Target, endoribonuclease L-PSP from Gammaproteobacteria: MTLLRKNYPHIANPVGAYVHSVQHNGLLYISGMTAFGTVAQGKSMAEQATEIFHQIANIAQAENSSFADLIKITLFVTDISQLSTLRDVMYQFYGENLPASSLVEVKSLFSPEINIEIETLFAVNPA

Starting binder, a nanobody: EVQLVESGGGVVQPGGSLRLSCVASRITFSLRVMAWYRQTPGNQRDWLATILSDGTTDYADSVKGRFTVSRDNAKNTVYLQMNSLRPEDTALYYCRDYASSYWGQGTLVTVSS

Modelled complex:
């Protein structure tokens, strides 16, 4: 049984004990992603989410997948009051392909400048 | 399901310009996030530029300042204006609807030195 562990160009290198993704049995598990080290760091939740979804889209594309194959998303946010603008960004990336979803407000994330972290699971090897 | 048709590729000298087009059908185009990618033989497709439904854009460092993505919602079309072209820009170019797994045929750009 073989796991495929990858890091991707144009995504900030992991600074700890993780890789960008692990793939097994037609499932692609992507680590929690943030806007840290990007131009969106310190900006609004919608701007950070947009950057994060772009990173996730690039990872999914590298594995021949897309948001049409998004199974599950978990969003960790520091301010639930921004949900409506976050939801608008989410619809722009998903279209009609709605995933299983959890959204959780947390006291803090990696840095005070980070207000959202997103973890995703994709199906890969779609026919 | 979305259908994407790329066009506008061709042969150009270094320093030259090309404008690529991508016509999308079978989607509500004005609501979609669109992107451009390119691919050289034996490699994965590389992200170049993204344009959100509101016109907000983002670019890979390798093309920032030289390439411009834009959209015309009335024509269901996304564009990539490529200026100051270099031999390393030679590739097959694709557009992408992020809500879809579809890839079109692409349009070939050759920058000959």
């Amino acid at each position: 049984m073989t796991l495929l562990r990858k890091n991707y160009p144009h995504i900030a290198n992991p600074v700890g004990a993780y890789v960008h993704s692990v793939q097994h049995n037609g499932l692609l598990y992507i680590s929690g992603m943030t806007a840290f080290g990007t131009v969106a760091q310190g900006k609004s939740m919608a701007e950070q989410a947009t950057e994060i979804f772009h990173q996730i889209a690039n990872i999914a594309q590298a594995e021949n997948s897309s948001f049409a194959d998004l199974i599950k998303i978990t969003l960790f946010v520091t301010d639930i009051s921004q949900l409506s603008t976050l939801r608008d960004v989410m619809y722009q990336f998903y279209g009609e392909n709605l995933p299983a979803s959890s959204l959780v407000e947390v006291k803090s994330l990696f840095s005070p400048e980070i207000n959202i972290e997103i973890e995703t699971l994709f199906a890969v090897n779609p026919a | 399901e979305v259908q994407l048709v790329e066009s506008g590729g061709g042969v150009v000298q270094p320093g030259g310009s090309l404008r690529l087009s991508c016509v999308a059908s079978r989607i509500t185009f004005s609501l979609r996030v669109m992107a451009w990618y390119r691919q050289t033989p034996g490699n994965q497709r590389d992200w170049l530029a993204t344009i959100l439904s509101d016109g907000t854009t983002d670019y890979a460092d390798s093309v920032k300042g030289r390439f411009t993505v834009s959209r015309d919602n009335a024509k269901n079309t996304v564009y990539l204006q490529m200026n100051s072209l270099r031999p390393e820009d030679t590739a097959l170019y694709y557009c992408r609807d992020y809500a879809s797994s579809y890839w079109g045929q692409g349009t070939l750009v050759t920058v000959s030195s």

The site spans two helical stretches of the target, around His54 and Phe93, and the loops following them. Nanobody numbering is sequential, and substitutions are always the binder's. All structures and binding changes here are computed, not measured.

## Step 1

What do Ser53→Tyr in CDR2 and Ala99→Asn in CDR3 do together?

Result: Predicted affinity decreases. Ser53 lay against the target's Gln92, and Ala99's backbone hydrogen-bonded to Asn97. The variant cannot be placed reliably, so neither substitution can be singled out.

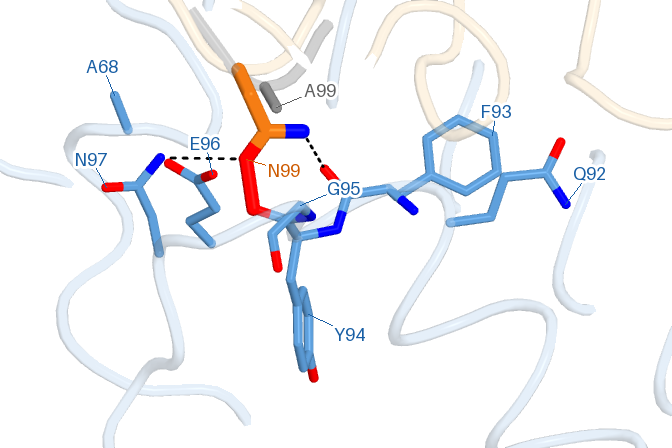
Ala99→Asn near the target's Tyr94 and Asn97, with the old side chain gray, the new orange and target residues blue. Each close-up shows one of several predicted models, with close polar atoms joined by dashes; some don't hold up in repeat predictions, and the text doesn't count them.

## Step 2

How does Tyr98→Arg in CDR3 fare?

Result: It is computed to be unfavorable. Tyr98 hydrogen-bonded to the target's His54 and rested on Ala57 and Phe93. Arginine's pose is uncertain, but a charge probably suits this largely nonpolar patch poorly.

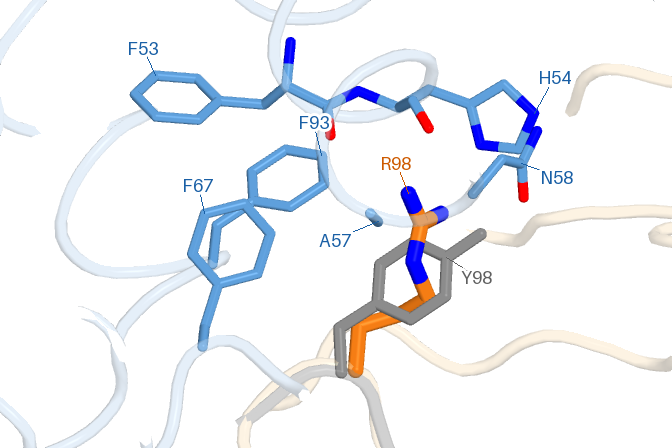
Tyr98→Arg, overlaid on the earlier pose, near the target's His54, Ala57 and Phe93.

## Step 3

What follows from Val33→Ile in CDR1?

Result: Predicted affinity decreases. Valine already touched the target's Gln92 and Phe93. An extra carbon may crowd them, though no dependable structure shows this.

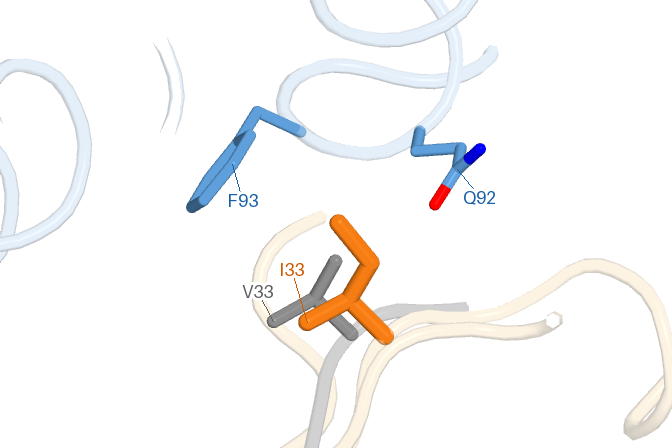
Val33→Ile beside the target's Gln92 and Phe93.

## Step 4

What does Leu52→Lys do in CDR2?

Result: The substitution is computed to be unfavorable. Leucine leaned on the target's Thr50. Lysine's placement is unresolved, but it may fit that nonpolar contact less well.

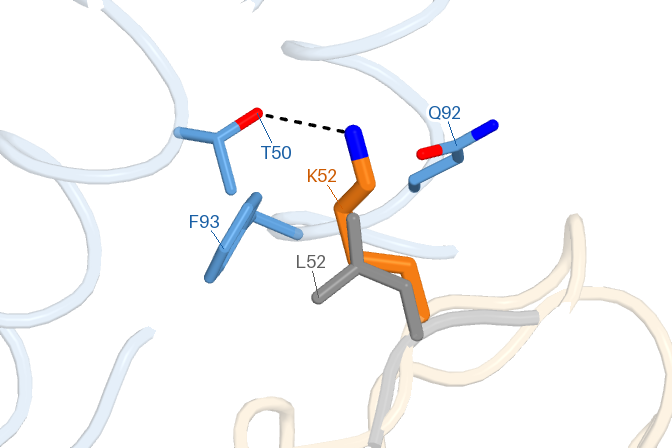
Leu52→Lys near the target's Thr50, Gln92 and Phe93.

## Step 5

How do Leu31→Phe in CDR1 and Leu52→Tyr fare?

Result: Predicted affinity decreases. Leu31 grazed the target's Gln92, while Leu52 met Thr50. With the new pose in doubt, either ring could be responsible.

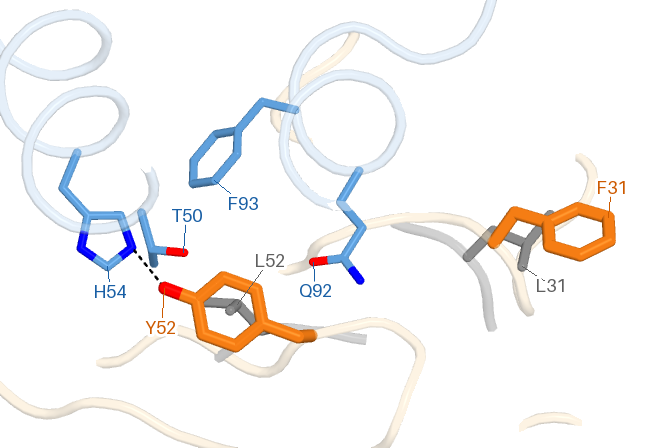
Leu31→Phe and Leu52→Tyr near the target's Thr50 and Gln92.

## Step 6

What is the effect of Ser53→Asp?

Result: It is computed to be unfavorable. Serine sat against the target's neutral Gln92. No trustworthy pose emerges, but aspartate may shed water there without finding a countercharge.

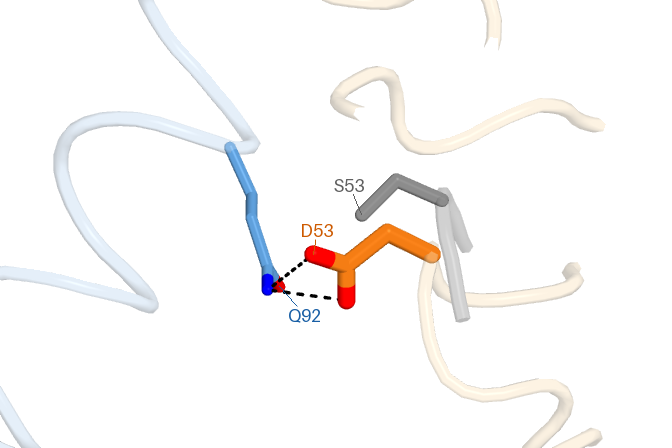
Ser53→Asp beside the target's Gln92.

## Step 7

What happens with Arg32→Ile in CDR1?

Result: Predicted affinity decreases. Arg32 made a salt bridge with the target's Glu96, which isoleucine cannot form. That is a plausible cause, although the variant's binding mode is uncertain.

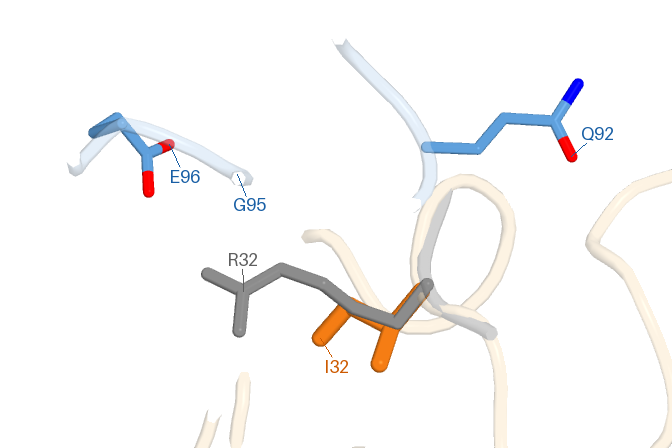
Arg32→Ile, overlaid on the earlier pose, near the target's Gly95 and Glu96.

## Step 8

How does Tyr98→Lys compare?

Result: The change is computed to be unfavorable. Like arginine, lysine yields no reliable pose, suggesting that a flexible cation cannot replace a ring against the target's Ala57 and Phe93.

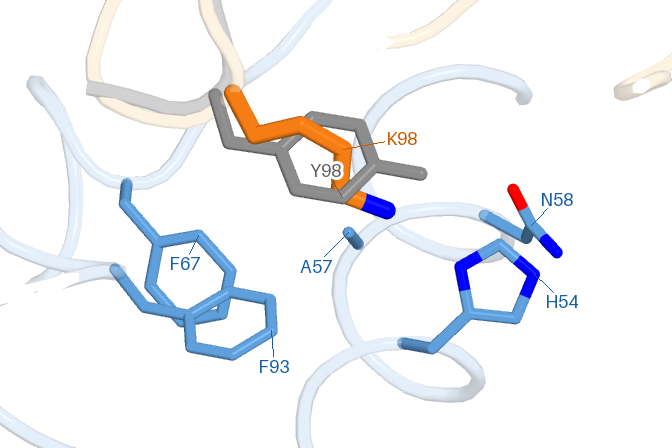
Tyr98→Lys, overlaid on the earlier pose, near the target's His54, Ala57 and Phe93.

## Step 9

What does Ser101→Lys do in CDR3?

Result: Predicted affinity is essentially unchanged, so the starting design remains the running best. Serine's backbone hydrogen bond to the target's Ser66 disappears, and lysine only brushes Ser66 and Ala68, forming no salt bridge.

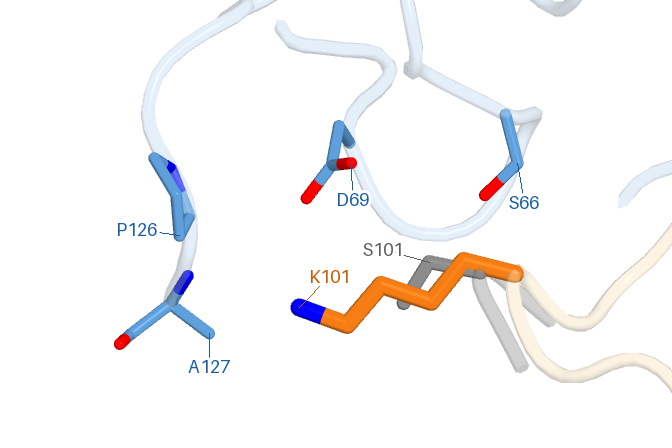
Ser101→Lys near the target's Ser66 and Asp69.

## Step 10

What comes of Leu31→Lys with Tyr98→Phe?

Result: Predicted affinity increases, and both enter the running best. Phe98 trades the hydrogen bond to the target's His54 for packing, keeping Ala57, Phe93 and a backbone bond to Phe67. The binder's Ala99 gains contact with Tyr94. Lys31, like leucine, only skims Gln92. The hydroxyl seems dispensable, though neither substitution is isolated.

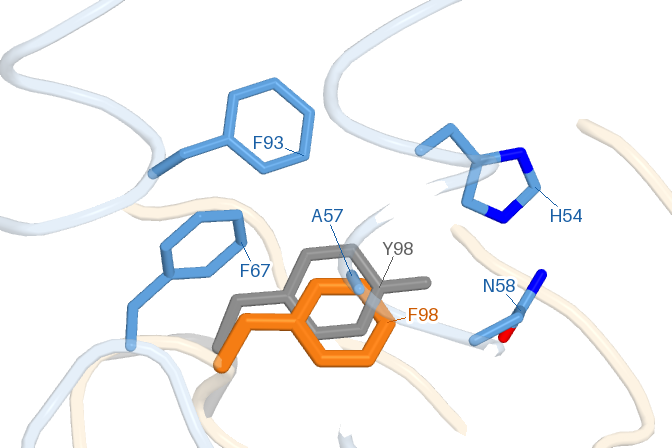
Tyr98→Phe among the target's His54, Ala57, Phe67 and Phe93.

## Step 11

What is the effect of Val33→Ala?

Result: It is computed to be favorable and joins the running best. Alanine gives up the target's Phe93 but forms a backbone-to-backbone hydrogen bond with Gln92, probably because the smaller side chain lets the chains approach. The interface shifts: the binder's Arg32 meets Gly95 and Arg45 bonds to Gln61, while the hydrogen bonds from Tyr37 to Asn58 and Phe98 to Phe67 are among those lost.

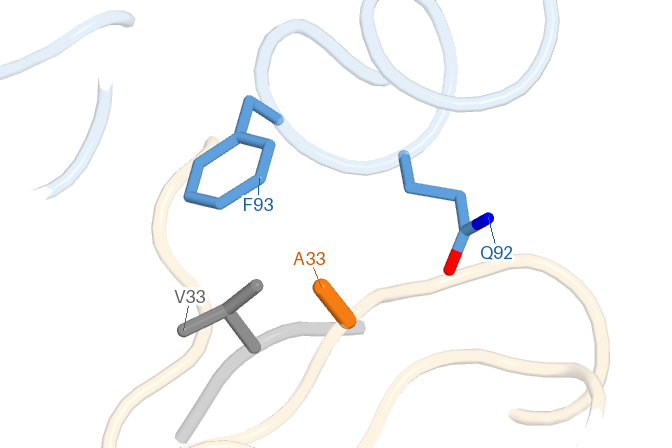
Val33→Ala beside the target's Gln92 and Phe93.

## Step 12

How do Ser53→Leu and, in CDR3, Arg96→Lys fare?

Result: Predicted affinity holds about level, and neither is kept. Leu53 loses serine's side-chain hydrogen bond to the target's Gln92 but retains the backbone bond and packing. Arg96 was by now peripheral, and lysine makes no lasting contact.

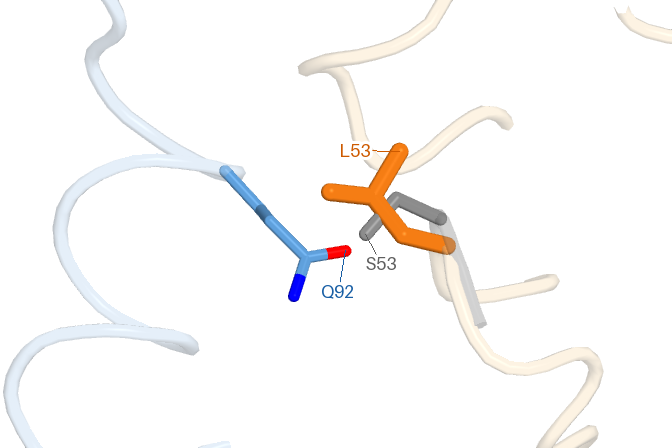
Ser53→Leu beside the target's Gln92.

## Step 13

What do Thr56→Ser and Asp58→Ser do in CDR2?

Result: The pair is computed to be favorable and enters the running best. Asp58 touched the target's His54 but lay near the negative Glu51. Serine removes that charge, and the binder's Ala33 now reaches Phe93. Position 56 makes no stable contact either way, so relieved repulsion is the likelier, though unisolated, cause.

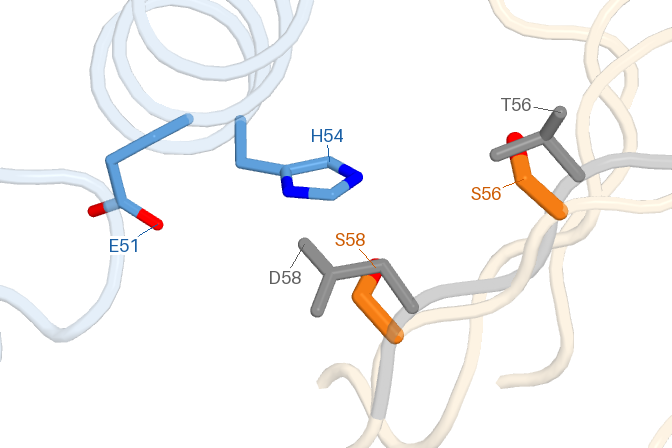
Thr56→Ser and Asp58→Ser with the target's Glu51 and His54.

## Step 14

What happens with Ser101→Arg?

Result: Predicted affinity increases, and the running best takes Arg101. Serine by now only grazed the target's Ser66 and Ala68, whereas arginine forms a salt bridge with Asp69. Lysine made none in an earlier background, so arginine's reach and broad guanidinium group probably matter beyond charge.

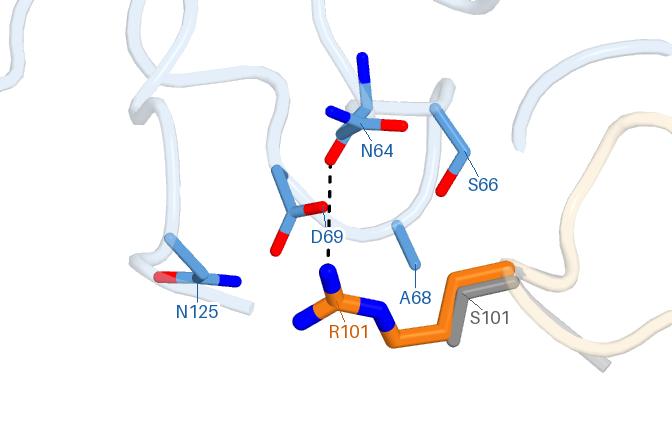
Ser101→Arg near the target's Ser66, Ala68 and Asp69.

## Step 15

What follows from Ala33→Ile with Phe98→Tyr?

Result: Predicted affinity decreases sharply. Ile33 touches the target's Gln92 and Phe93 but loses the backbone bond to Gln92, and the binder's Gln44 leaves Gln61 and Ala62. Tyr98 restores hydrogen bonds to His54 and Phe67 without compensating. Bulk at 33 fits earlier results, but either substitution may contribute.

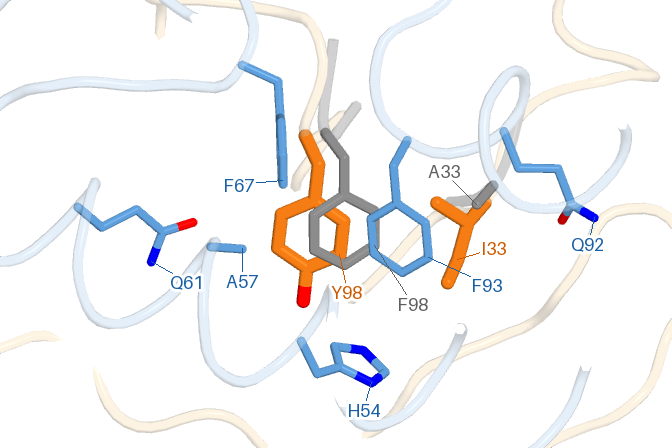
Ala33→Ile and Phe98→Tyr near the target's His54, Gln92 and Phe93.

## Step 16

How do Ala33→Leu and Arg101→His fare together?

Result: They are computed to be strongly unfavorable. Leu33 also forfeits the backbone bond to the target's Gln92. His101 rests on Ser65 and Ser66, with only a hydrogen bond to Asp69 replacing the salt bridge. Both losses plausibly count.

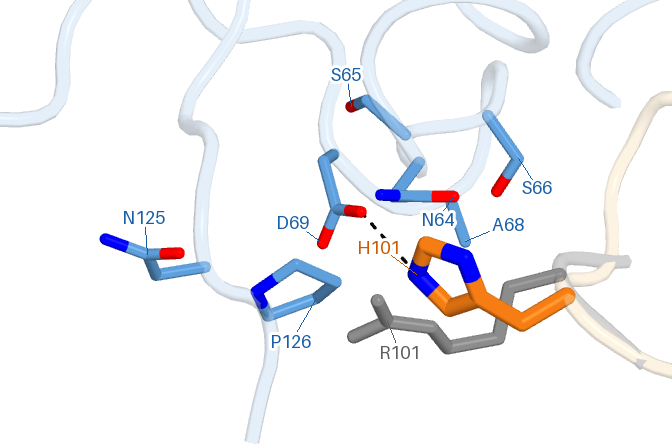
Arg101→His near the target's Ser65, Ser66 and Asp69.

## Step 17

What does Arg101→Tyr do?

Result: Predicted affinity decreases steeply. Tyrosine lies against the target's Ala68 and Asp69 but cannot pair charges. Distant contacts with Gln61, Phe93 and Gly95 also lapse, suggesting that the ring disturbs the binder's seating.

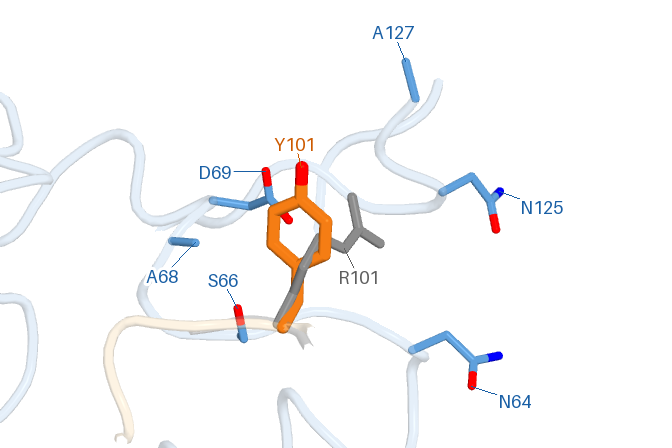
Arg101→Tyr near the target's Ala68 and Asp69.

## Step 18

What comes of Phe98→Tyr with Arg101→Ser?

Result: The combination is computed to be unfavorable. Ser101 loses the salt bridge to the target's Asp69, and Tyr98 keeps Ala57 and Phe93 but leaves His54. Undoing step 14 could suffice, so tyrosine's share is unclear.

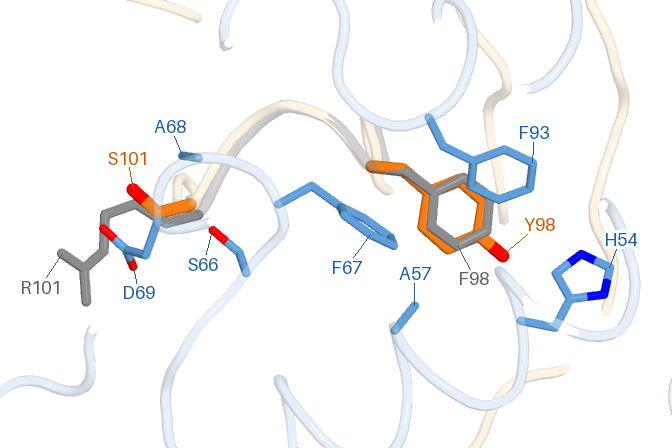
Phe98→Tyr and Arg101→Ser near the target's His54, Asp69 and Phe93.

## Step 19

What is the effect of Phe98→Trp?

Result: Predicted affinity barely moves, and Phe98 stays. Tryptophan keeps the target's His54, Ala57 and Phe93 and adds packing and a backbone bond with Phe67. Losses elsewhere, including the binder's Ala33 against Phe93, may offset this.

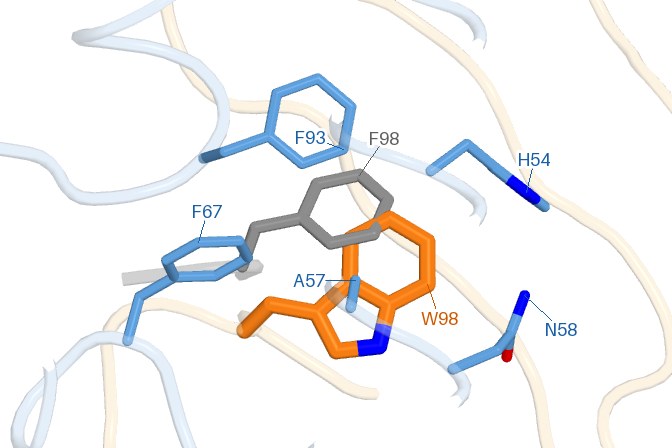
Phe98→Trp among the target's His54, Ala57, Phe67 and Phe93.

## The resulting design

The best design overall comes from step 14: EVQLVESGGGVVQPGGSLRLSCVASRITFSKRAMAWYRQTPGNQRDWLATILSDGSTSYADSVKGRFTVSRDNAKNTVYLQMNSLRPEDTALYYCRDFASRYWGQGTLVTVSS

It carries Leu31→Lys, Val33→Ala, Thr56→Ser, Asp58→Ser, Tyr98→Phe and Ser101→Arg. Its predicted affinity is far above the start's, and its interface is confidently modelled.

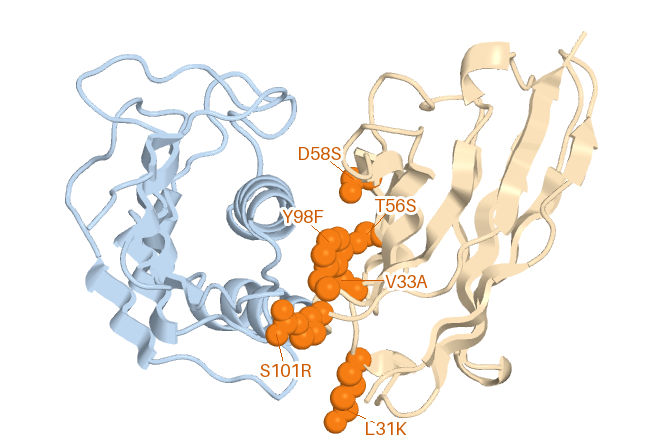
The final complex, with the target pale blue, the binder pale orange and substituted side chains as orange spheres.

## What this target wants

The predictions favor an aromatic ring at binder position 98 against the target's His54, Ala57 and Phe93, either phenylalanine or tryptophan. They favor alanine at 33, allowing a backbone bond to Gln92, and arginine at 101, pairing with Asp69. A small neutral residue appears to suit position 58, near Glu51.

Supporting these, the binder's Trp47 and Thr50 meet His54, Gln44 and Arg45 hold Gln61, and Leu52 and Ser53 engage Gln92. Ala99 bonds to Phe93 and Asn97, and Arg32 ends up against Gly95.

The predictions disfavor lysine or arginine at 98, anything bulkier than alanine at 33, tyrosine at 101, aspartate at 53 and probably 58, lysine at 52 and isoleucine at 32.